# Designing a minibinder against Facklamia arsenate reductase

This site on arsenate reductase from Facklamia poses a problem of polar chemistry. Its loops and helices present lysines, arginines, small polar side chains and exposed backbone, and a binder must compensate for the water it displaces from them. All structures and changes in binding described here were computed, not measured.

Target sequence: MLKIYGLKQCSTCQKVIKLMQSEGFELSPMIDIRQEPPTIEELERVYQSYEGHIRKMLNTSGQAYRDLNLKNRLEDLSKDEVFTLMLEDGMLIKRPLILDNEKGSAGSNIKQLKQIWSI

Starting binder, 91 residues: NEEEEEEELRELARDFIRYFRLIRPVIRALGDEEGEEFIRGLLFEIMRAASRGDLEGAYDVFEDFINFIDEYLYRKGISHLFPEMEALVEQ

Predicted complex (target, then binder):
Amino acid sequence: MLKIYGLKQCSTCQKVIKLMQSEGFELSPMIDIRQEPPTIEELERVYQSYEGHIRKMLNTSGQAYRDLNLKNRLEDLSKDEVFTLMLEDGMLIKRPLILDNEKGSAGSNIKQLKQIWSI
Amino acid sequence: NEEEEEEELRELARDFIRYFRLIRPVIRALGDEEGEEFIRGLLFEIMRAASRGDLEGAYDVFEDFINFIDEYLYRKGISHLFPEMEALVEQ
Repeated sequence: MLKIYGLKQCSTCQKVIKLMQSEGFELSPMIDIRQEPPTIEELERVYQSYEGHIRKMLNTSGQAYRDLNLKNRLEDLSKDEVFTLMLEDGMLIKRPLILDNEKGSAGSNIKQLKQIWSI
Repeated sequence: NEEEEEEELRELARDFIRYFRLIRPVIRALGDEEGEEFIRGLLFEIMRAASRGDLEGAYDVFEDFINFIDEYLYRKGISHLFPEMEALVEQ
């Protein structure tokens, strides 16, 4: 039922999978976010779930984020420009990315997960 | 309730410090001053969140830290030397 993007070796991805399963959610097999990044429509869905707070979707601790100097550039980029960067390098997207047909979450913050998924 | 959140915050801070003690010597041994500065900033941020009782903020900082560690160890090819990351998943 839930679609999930992440990385096999990502410990936070595995922890979130276990949490969601323990709450009764069914997840599809995890898609490697580097090889098959989310669609624009999927990114939009997560963006709306965070009420336009696009920084919550970004892997700000990652090397890709630092290499692009996004800390100093993000304020000057449009939503569409940031989505384009995410599609060019899935490592910019916070993991795991989890979606149903209406909404989605990015990352492993338990308070955000509980709020979005009504846990 | 506030008591449960305070205990949760203390547990999170303890976990942060445990991982900090594991990774900092690795970063230092590799001579990575930028990486060391980054995790020191995260330590400051989680202590700040703790002093404010900001549990959601503390989880944000903890997430950033674990994601940094995972990516760092994978990129350096040394994930196998730190089974403690897998133990976190098992909890």

The starting design, which served as the first lead, made most of its contacts through helix 3. All mutations were in the binder, and each trial was compared with the current lead.

## The contact face of helix 3

Trial 1 introduced L55Q+E71Q. L55 had packed on target K111, while E71 had touched target G62 and hydrogen-bonded to N59 and the Q63 backbone. The pair was expected to reduce affinity sharply. No reliable pose emerged, perhaps because a nonpolar contact and a negative charge were lost together.

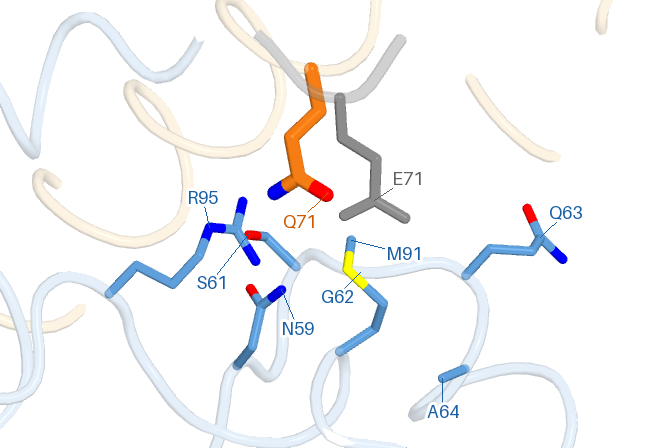
E71Q near target N59, G62, Q63 and R95, with the old side chain gray, the new one orange and target residues blue. Dashes in these pictures mark polar contacts in a single prediction; the discussion ignores those that don't recur across predictions.

In trial 2, E63L+F68L replaced a glutamate that bridged to target K94 and hydrogen-bonded to the S108 backbone, and a phenylalanine that grazed target S61 and R66. A large loss of affinity was predicted. The binder could not be placed with confidence, plausibly because leucine can make neither of the glutamate's polar bonds.

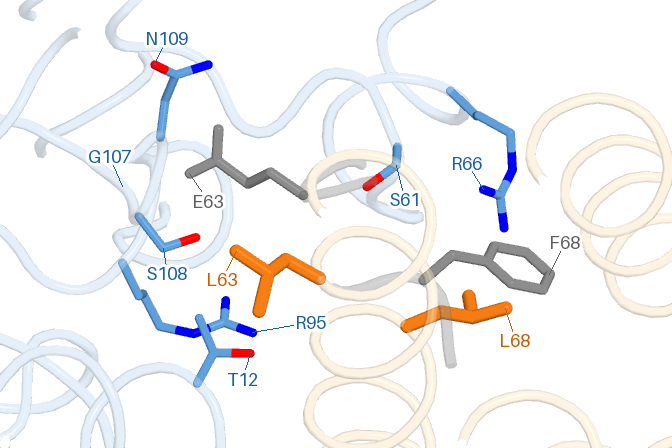
E63L+F68L with target S61, R66, G107 and S108.

Trial 3, E63H+D70T, changed the same glutamate along with D70, which had hydrogen-bonded to target S11 and its backbone. Affinity was expected to fall steeply. The pose was uncertain, and the removal of both carboxylates offered a likely reason.

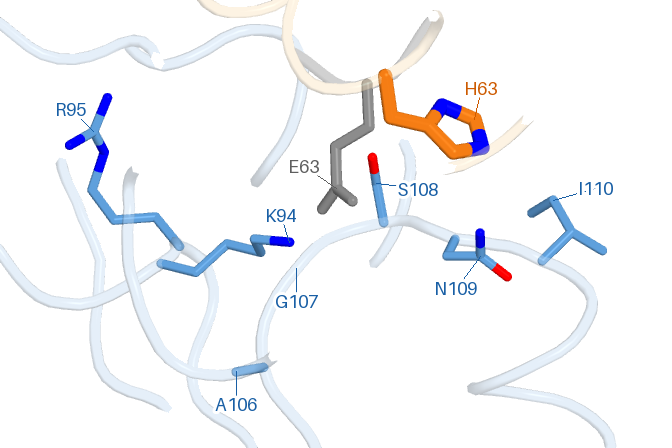
E63H beside target K94 and G107 to N109.

F38W+E63K, in trial 4, altered the helix 2 ring resting on target S61 and the partner of target K94. This was expected to reduce affinity greatly. No dependable complex formed; lysine probably repelled K94, though the bulkier tryptophan may also have mattered.

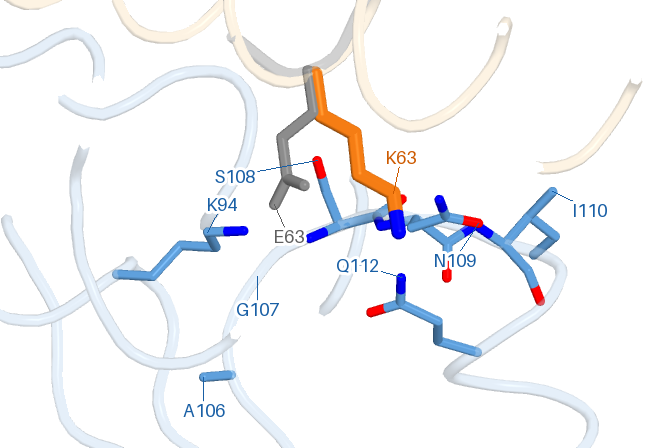
E63K laid onto the earlier design's pose, near target K94 and S108.

Trial 5 tested D60R+R75N. D60 had hydrogen-bonded to target N109 and Q112, and R75 to target Q63, close to the like charge of R66. Predicted affinity dropped far below the current lead's. Without a settled pose, the cause was unclear, although arginine could not have replaced aspartate as a hydrogen-bond acceptor.

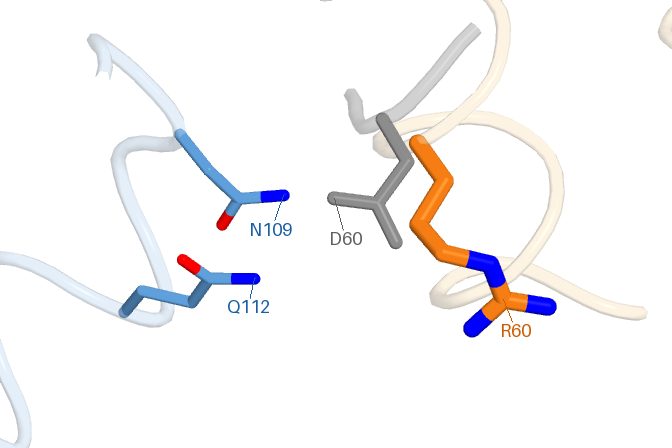
D60R beside target N109 and Q112.

Trial 6 combined F68V+D70Y, changing the light contact with target S61 and R66 and the hydrogen bonds to target S11. A marked reduction in affinity was expected. The binding mode was unresolved, but a large neutral ring seemed a poor substitute for a compact carboxylate.

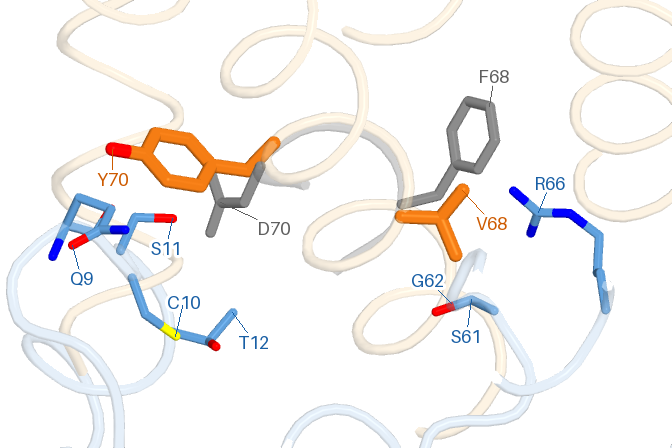
F68V+D70Y laid onto the earlier design's pose, with target C10, S11, S61 and R66.

Trial 7, L55I+E71L, revisited the leucine on target K111 and the glutamate bonded to target N59. It was expected to reduce affinity severely. No trustworthy pose was found. Since isoleucine kept position 55 nonpolar, suspicion fell more on the lost acid.

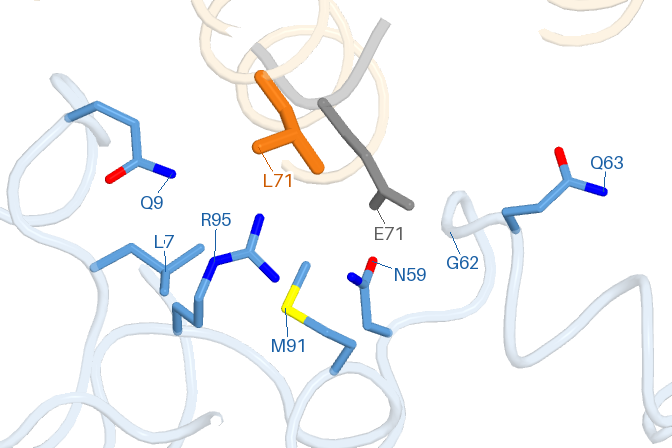
E71L near target N59, M91 and R95.

## Around the C10 loop and K111 of the target

Trial 8 made E56D+Y74M. E56 had only brushed target K111 and its neighbors, and Y74 had packed on target Q9. The pair was expected to enhance affinity and became the current lead. D56 formed a salt bridge with K111, which binder E8 gave up, and M74 packed on target L7, Q9 and C10. Binder D70 also settled against C10 and S11. Flexible methionine may have fitted this loop better than a rigid ring, but either mutation could have supplied the gain.

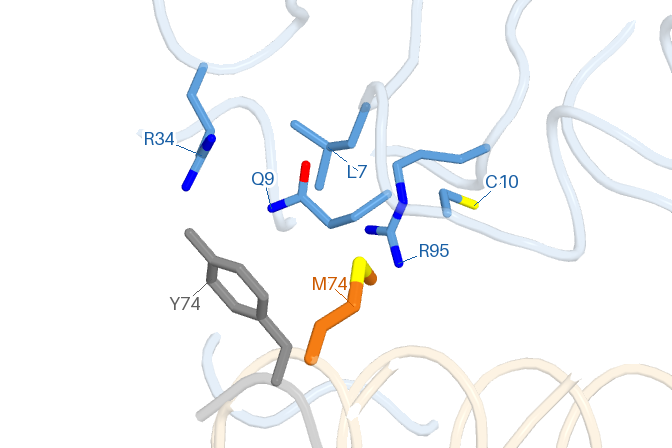
Y74M against target L7, Q9 and C10.

In trial 9, I66L+D70W changed an isoleucine that skimmed target T12 and an aspartate now bonded to the target's S11 and T12 backbone. The expected effect was a large reduction in affinity. L66 packed on T12, and W70 spread over target L7, Q9, C10 and R95, bonding to the Q9 backbone. That extra surface apparently could not repay the loss of the aspartate's bonds and of the bridge from binder D56 to target K111.

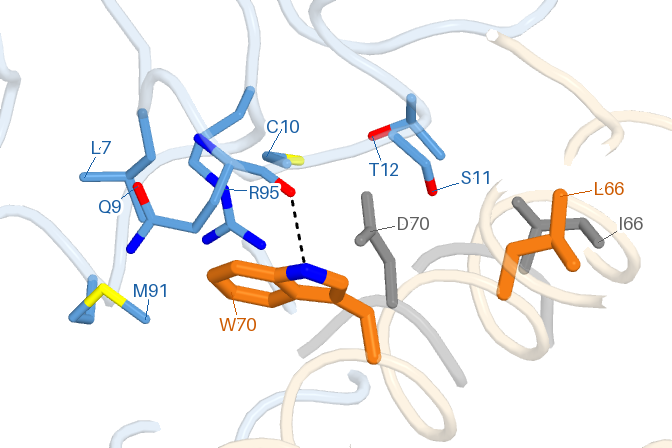
I66L+D70W with target L7, Q9 to T12 and R95.

## The flanking helices

Trial 10 introduced G35D+P83K. G35 in helix 2 had no lasting target contact, and P83 in helix 4 lay at the edge of target S11. An enhancement of affinity was expected, and both mutations were carried forward. D35 bridged to target R66 and binder E90 to target K15, while K83 found no steady partner. The added charge pairing was a plausible cause, though replacing glycine and proline might also have steadied the helices.

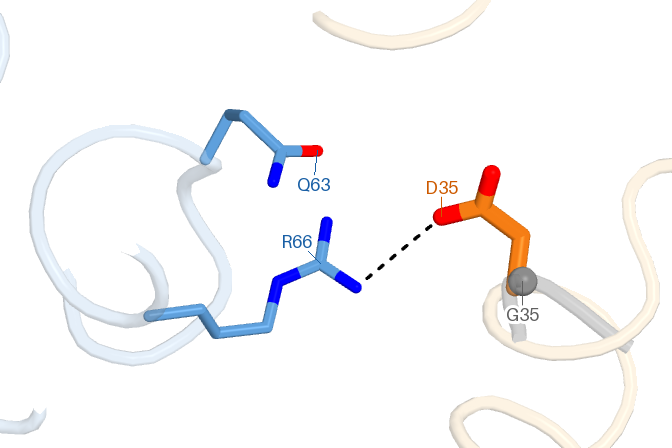
G35D near target Q63 and R66.

Trial 11, F38H+S79N, changed the ring packed on target S61 and R66 and a serine at the fringe of target Q9 and S11. It was expected to reduce affinity. H38 scarcely reached its partners and N79 remained peripheral, suggesting that the smaller, more polar ring had given up useful packing.

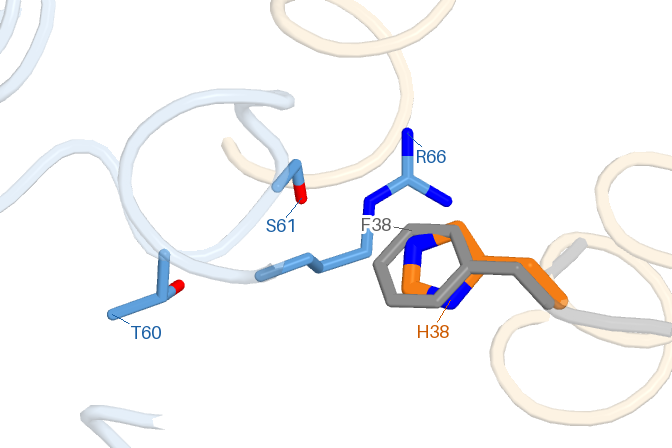
F38H beside target T60, S61 and R66.

## The polar center and its edges

Trial 12 applied E63R+D70T to the acids that held target K94 and the backbone at S108, N109, S11 and T12. Affinity was expected to decline drastically. No credible pose remained, consistent with arginine repelling K94 and threonine lacking the charge that suited the backbone.

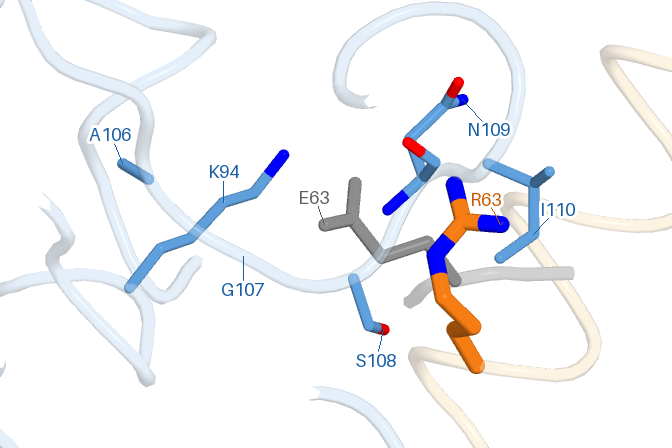
E63R near target K94, S108 and N109.

I66Q+E71D followed in trial 13. I66 had lightly touched target T12, while E71 had hydrogen-bonded to target N59 and packed on M91. This pair was expected to enhance affinity and became the current lead. D71 kept the N59 bond and added a salt bridge to target R95, whereas Q66 merely grazed target T12 and K15. Binder E86 packed on K15 as E90 lost its bridge there. The shorter acid probably placed its charge better, although it was not tested alone.

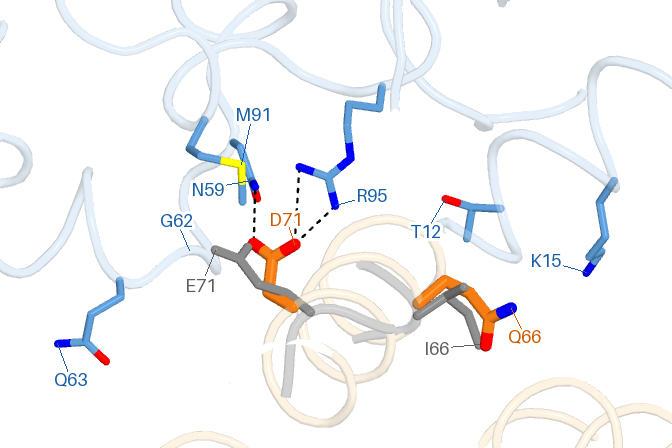
I66Q+E71D with target T12, K15, N59 and R95.

Trial 14, Q66D+R75K, altered the glutamine near target T12 and K15 and the arginine near target R66. A steep reduction in affinity was expected. D66 gained a salt bridge to K15, but K75 still faced a like charge, and binder D70 and F82 lost packing on T12. The new bridge may have come at the cost of a close fit there.

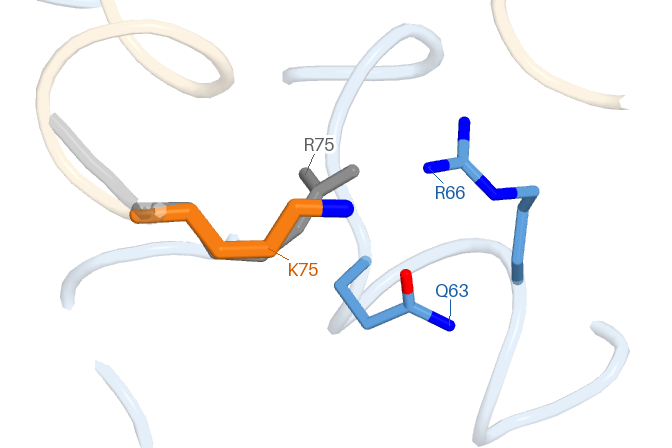
R75K near target Q63 and R66.

In trial 15, F68Q+D70V replaced the ring bordering target S61 and R66 and the aspartate seated on target C10 to T12. Expected affinity was much lower. Q68 hydrogen-bonded to R66, but V70 made only glancing contacts, and binder D56 lost its bridge to target K111. Valine's inability to accept backbone hydrogen bonds was a likely factor.

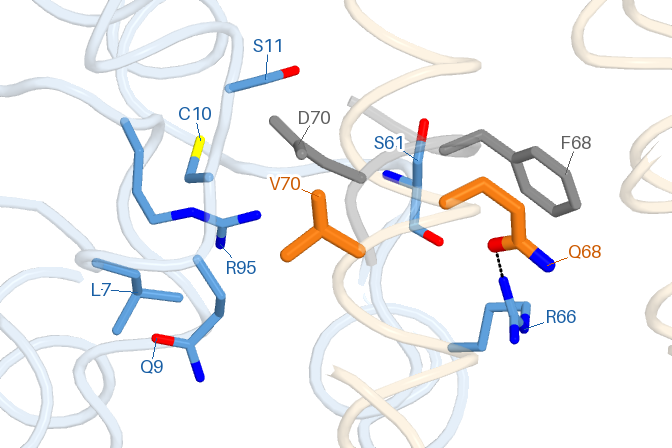
F68Q+D70V with target C10, S11, S61 and R66.

Trial 16 tested N67Y+K83L. N67 had sat loosely among target T12, N59, S61, K94 and S108, and K83 near the like charge of target K18. The pair was expected to reduce affinity substantially. Y67 packed widely and bonded to the target's R95 and S108 backbone, while L83 brushed target S11. Binder D70 and F82 again lost packing on T12, so the ring may have wedged the surfaces apart.

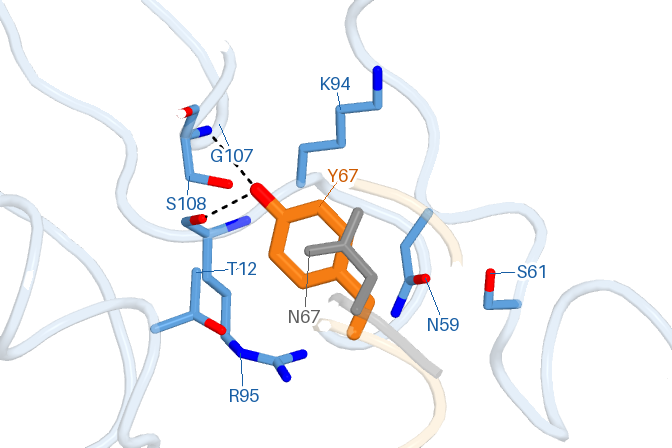
N67Y among target T12, N59, K94, R95 and S108.

Trial 17, D60N+E63D, changed the aspartate bonded to target N109 and the glutamate bridging to target K94. The prediction was for reduced affinity. N60 kept its hydrogen bond, and D63 kept the bridge but bonded to the side chain of target S108 instead of its backbone. Shorter reach or the lost charge at position 60 could have been responsible.

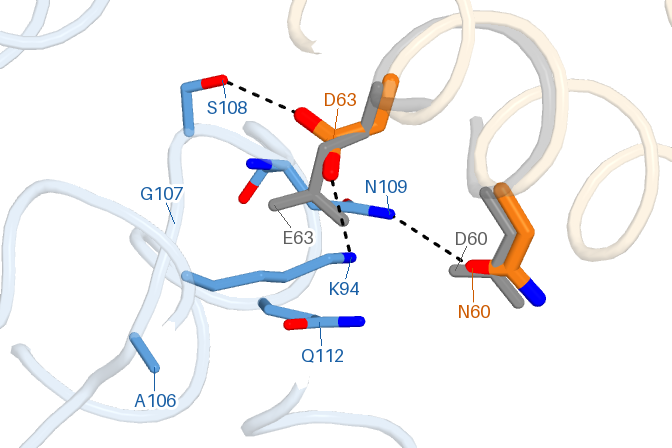
D60N+E63D with target K94, S108 and N109.

## The outer contacts

Trial 18 made F68L+E86P, at residues that had grazed target S61 and R66 and packed on target K15, respectively. It was expected to reduce affinity by a wide margin. L68 barely reached S61, P86 packed on target S11, and binder F82 lost its packing on S11 and T12. Proline may have distorted helix 4.

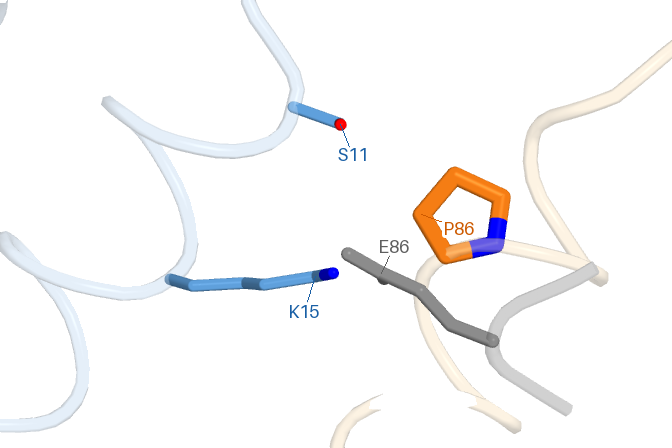
E86P near target S11 and K15.

Trial 19, D35I+Y59F, changed the partner of target R66 and the tyrosine lying on target I110 and K111. A large fall in affinity was expected. F59 preserved the packing, but I35 made no stable contact, and K111 traded binder D56 for E8. The missing R66 bridge was a likely contributor, though the lost hydroxyl could not be excluded.

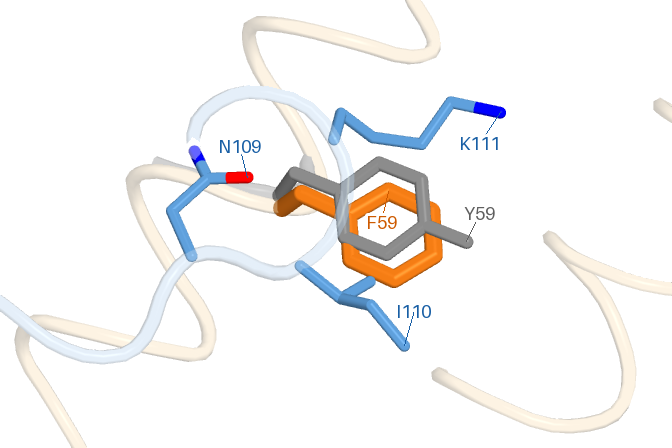
Y59F against target N109, I110 and K111.

## What the target wants from a binder

The best design came from trial 13 and carried G35D+E56D+I66Q+E71D+Y74M+P83K. It had a confidently predicted interface and was expected to enhance affinity greatly over the start.

Final sequence: NEEEEEEELRELARDFIRYFRLIRPVIRALGDEEDEEFIRGLLFEIMRAASRGDLDGAYDVFEDFQNFIDDYLMRKGISHLFKEMEALVEQ

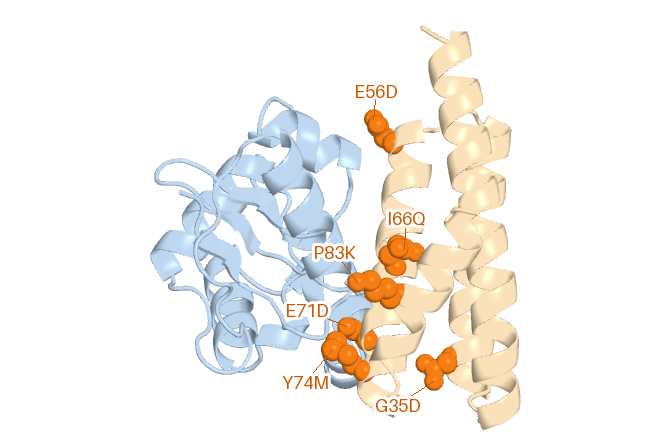
The final complex, with the target pale blue, the binder pale orange and side chains that differ from the start as orange spheres.

The predictions favored well-placed acids on the binder: E63 for target K94 and the S108 and N109 backbone, D70 for the target's S11 and T12 backbone, and D71 for target N59 and R95. At the edges, they favored D35 against target R66, D56 against K111 and D60 against N109. Packing came from binder F38 on target S61, Y59 on I110 and K111, M74 on L7 and Q9, and F82 on S11 and T12.

The predictions argued against neutral or basic residues at binder positions 63, 70 and 71, a bulky ring at 67 and proline at 86. Every variant replacing binder F68 also fared poorly, despite its slight contact with the target. New contacts did not pay when the fit around target T12 loosened. Because all mutations came in pairs, these preferences for individual positions remained inferences.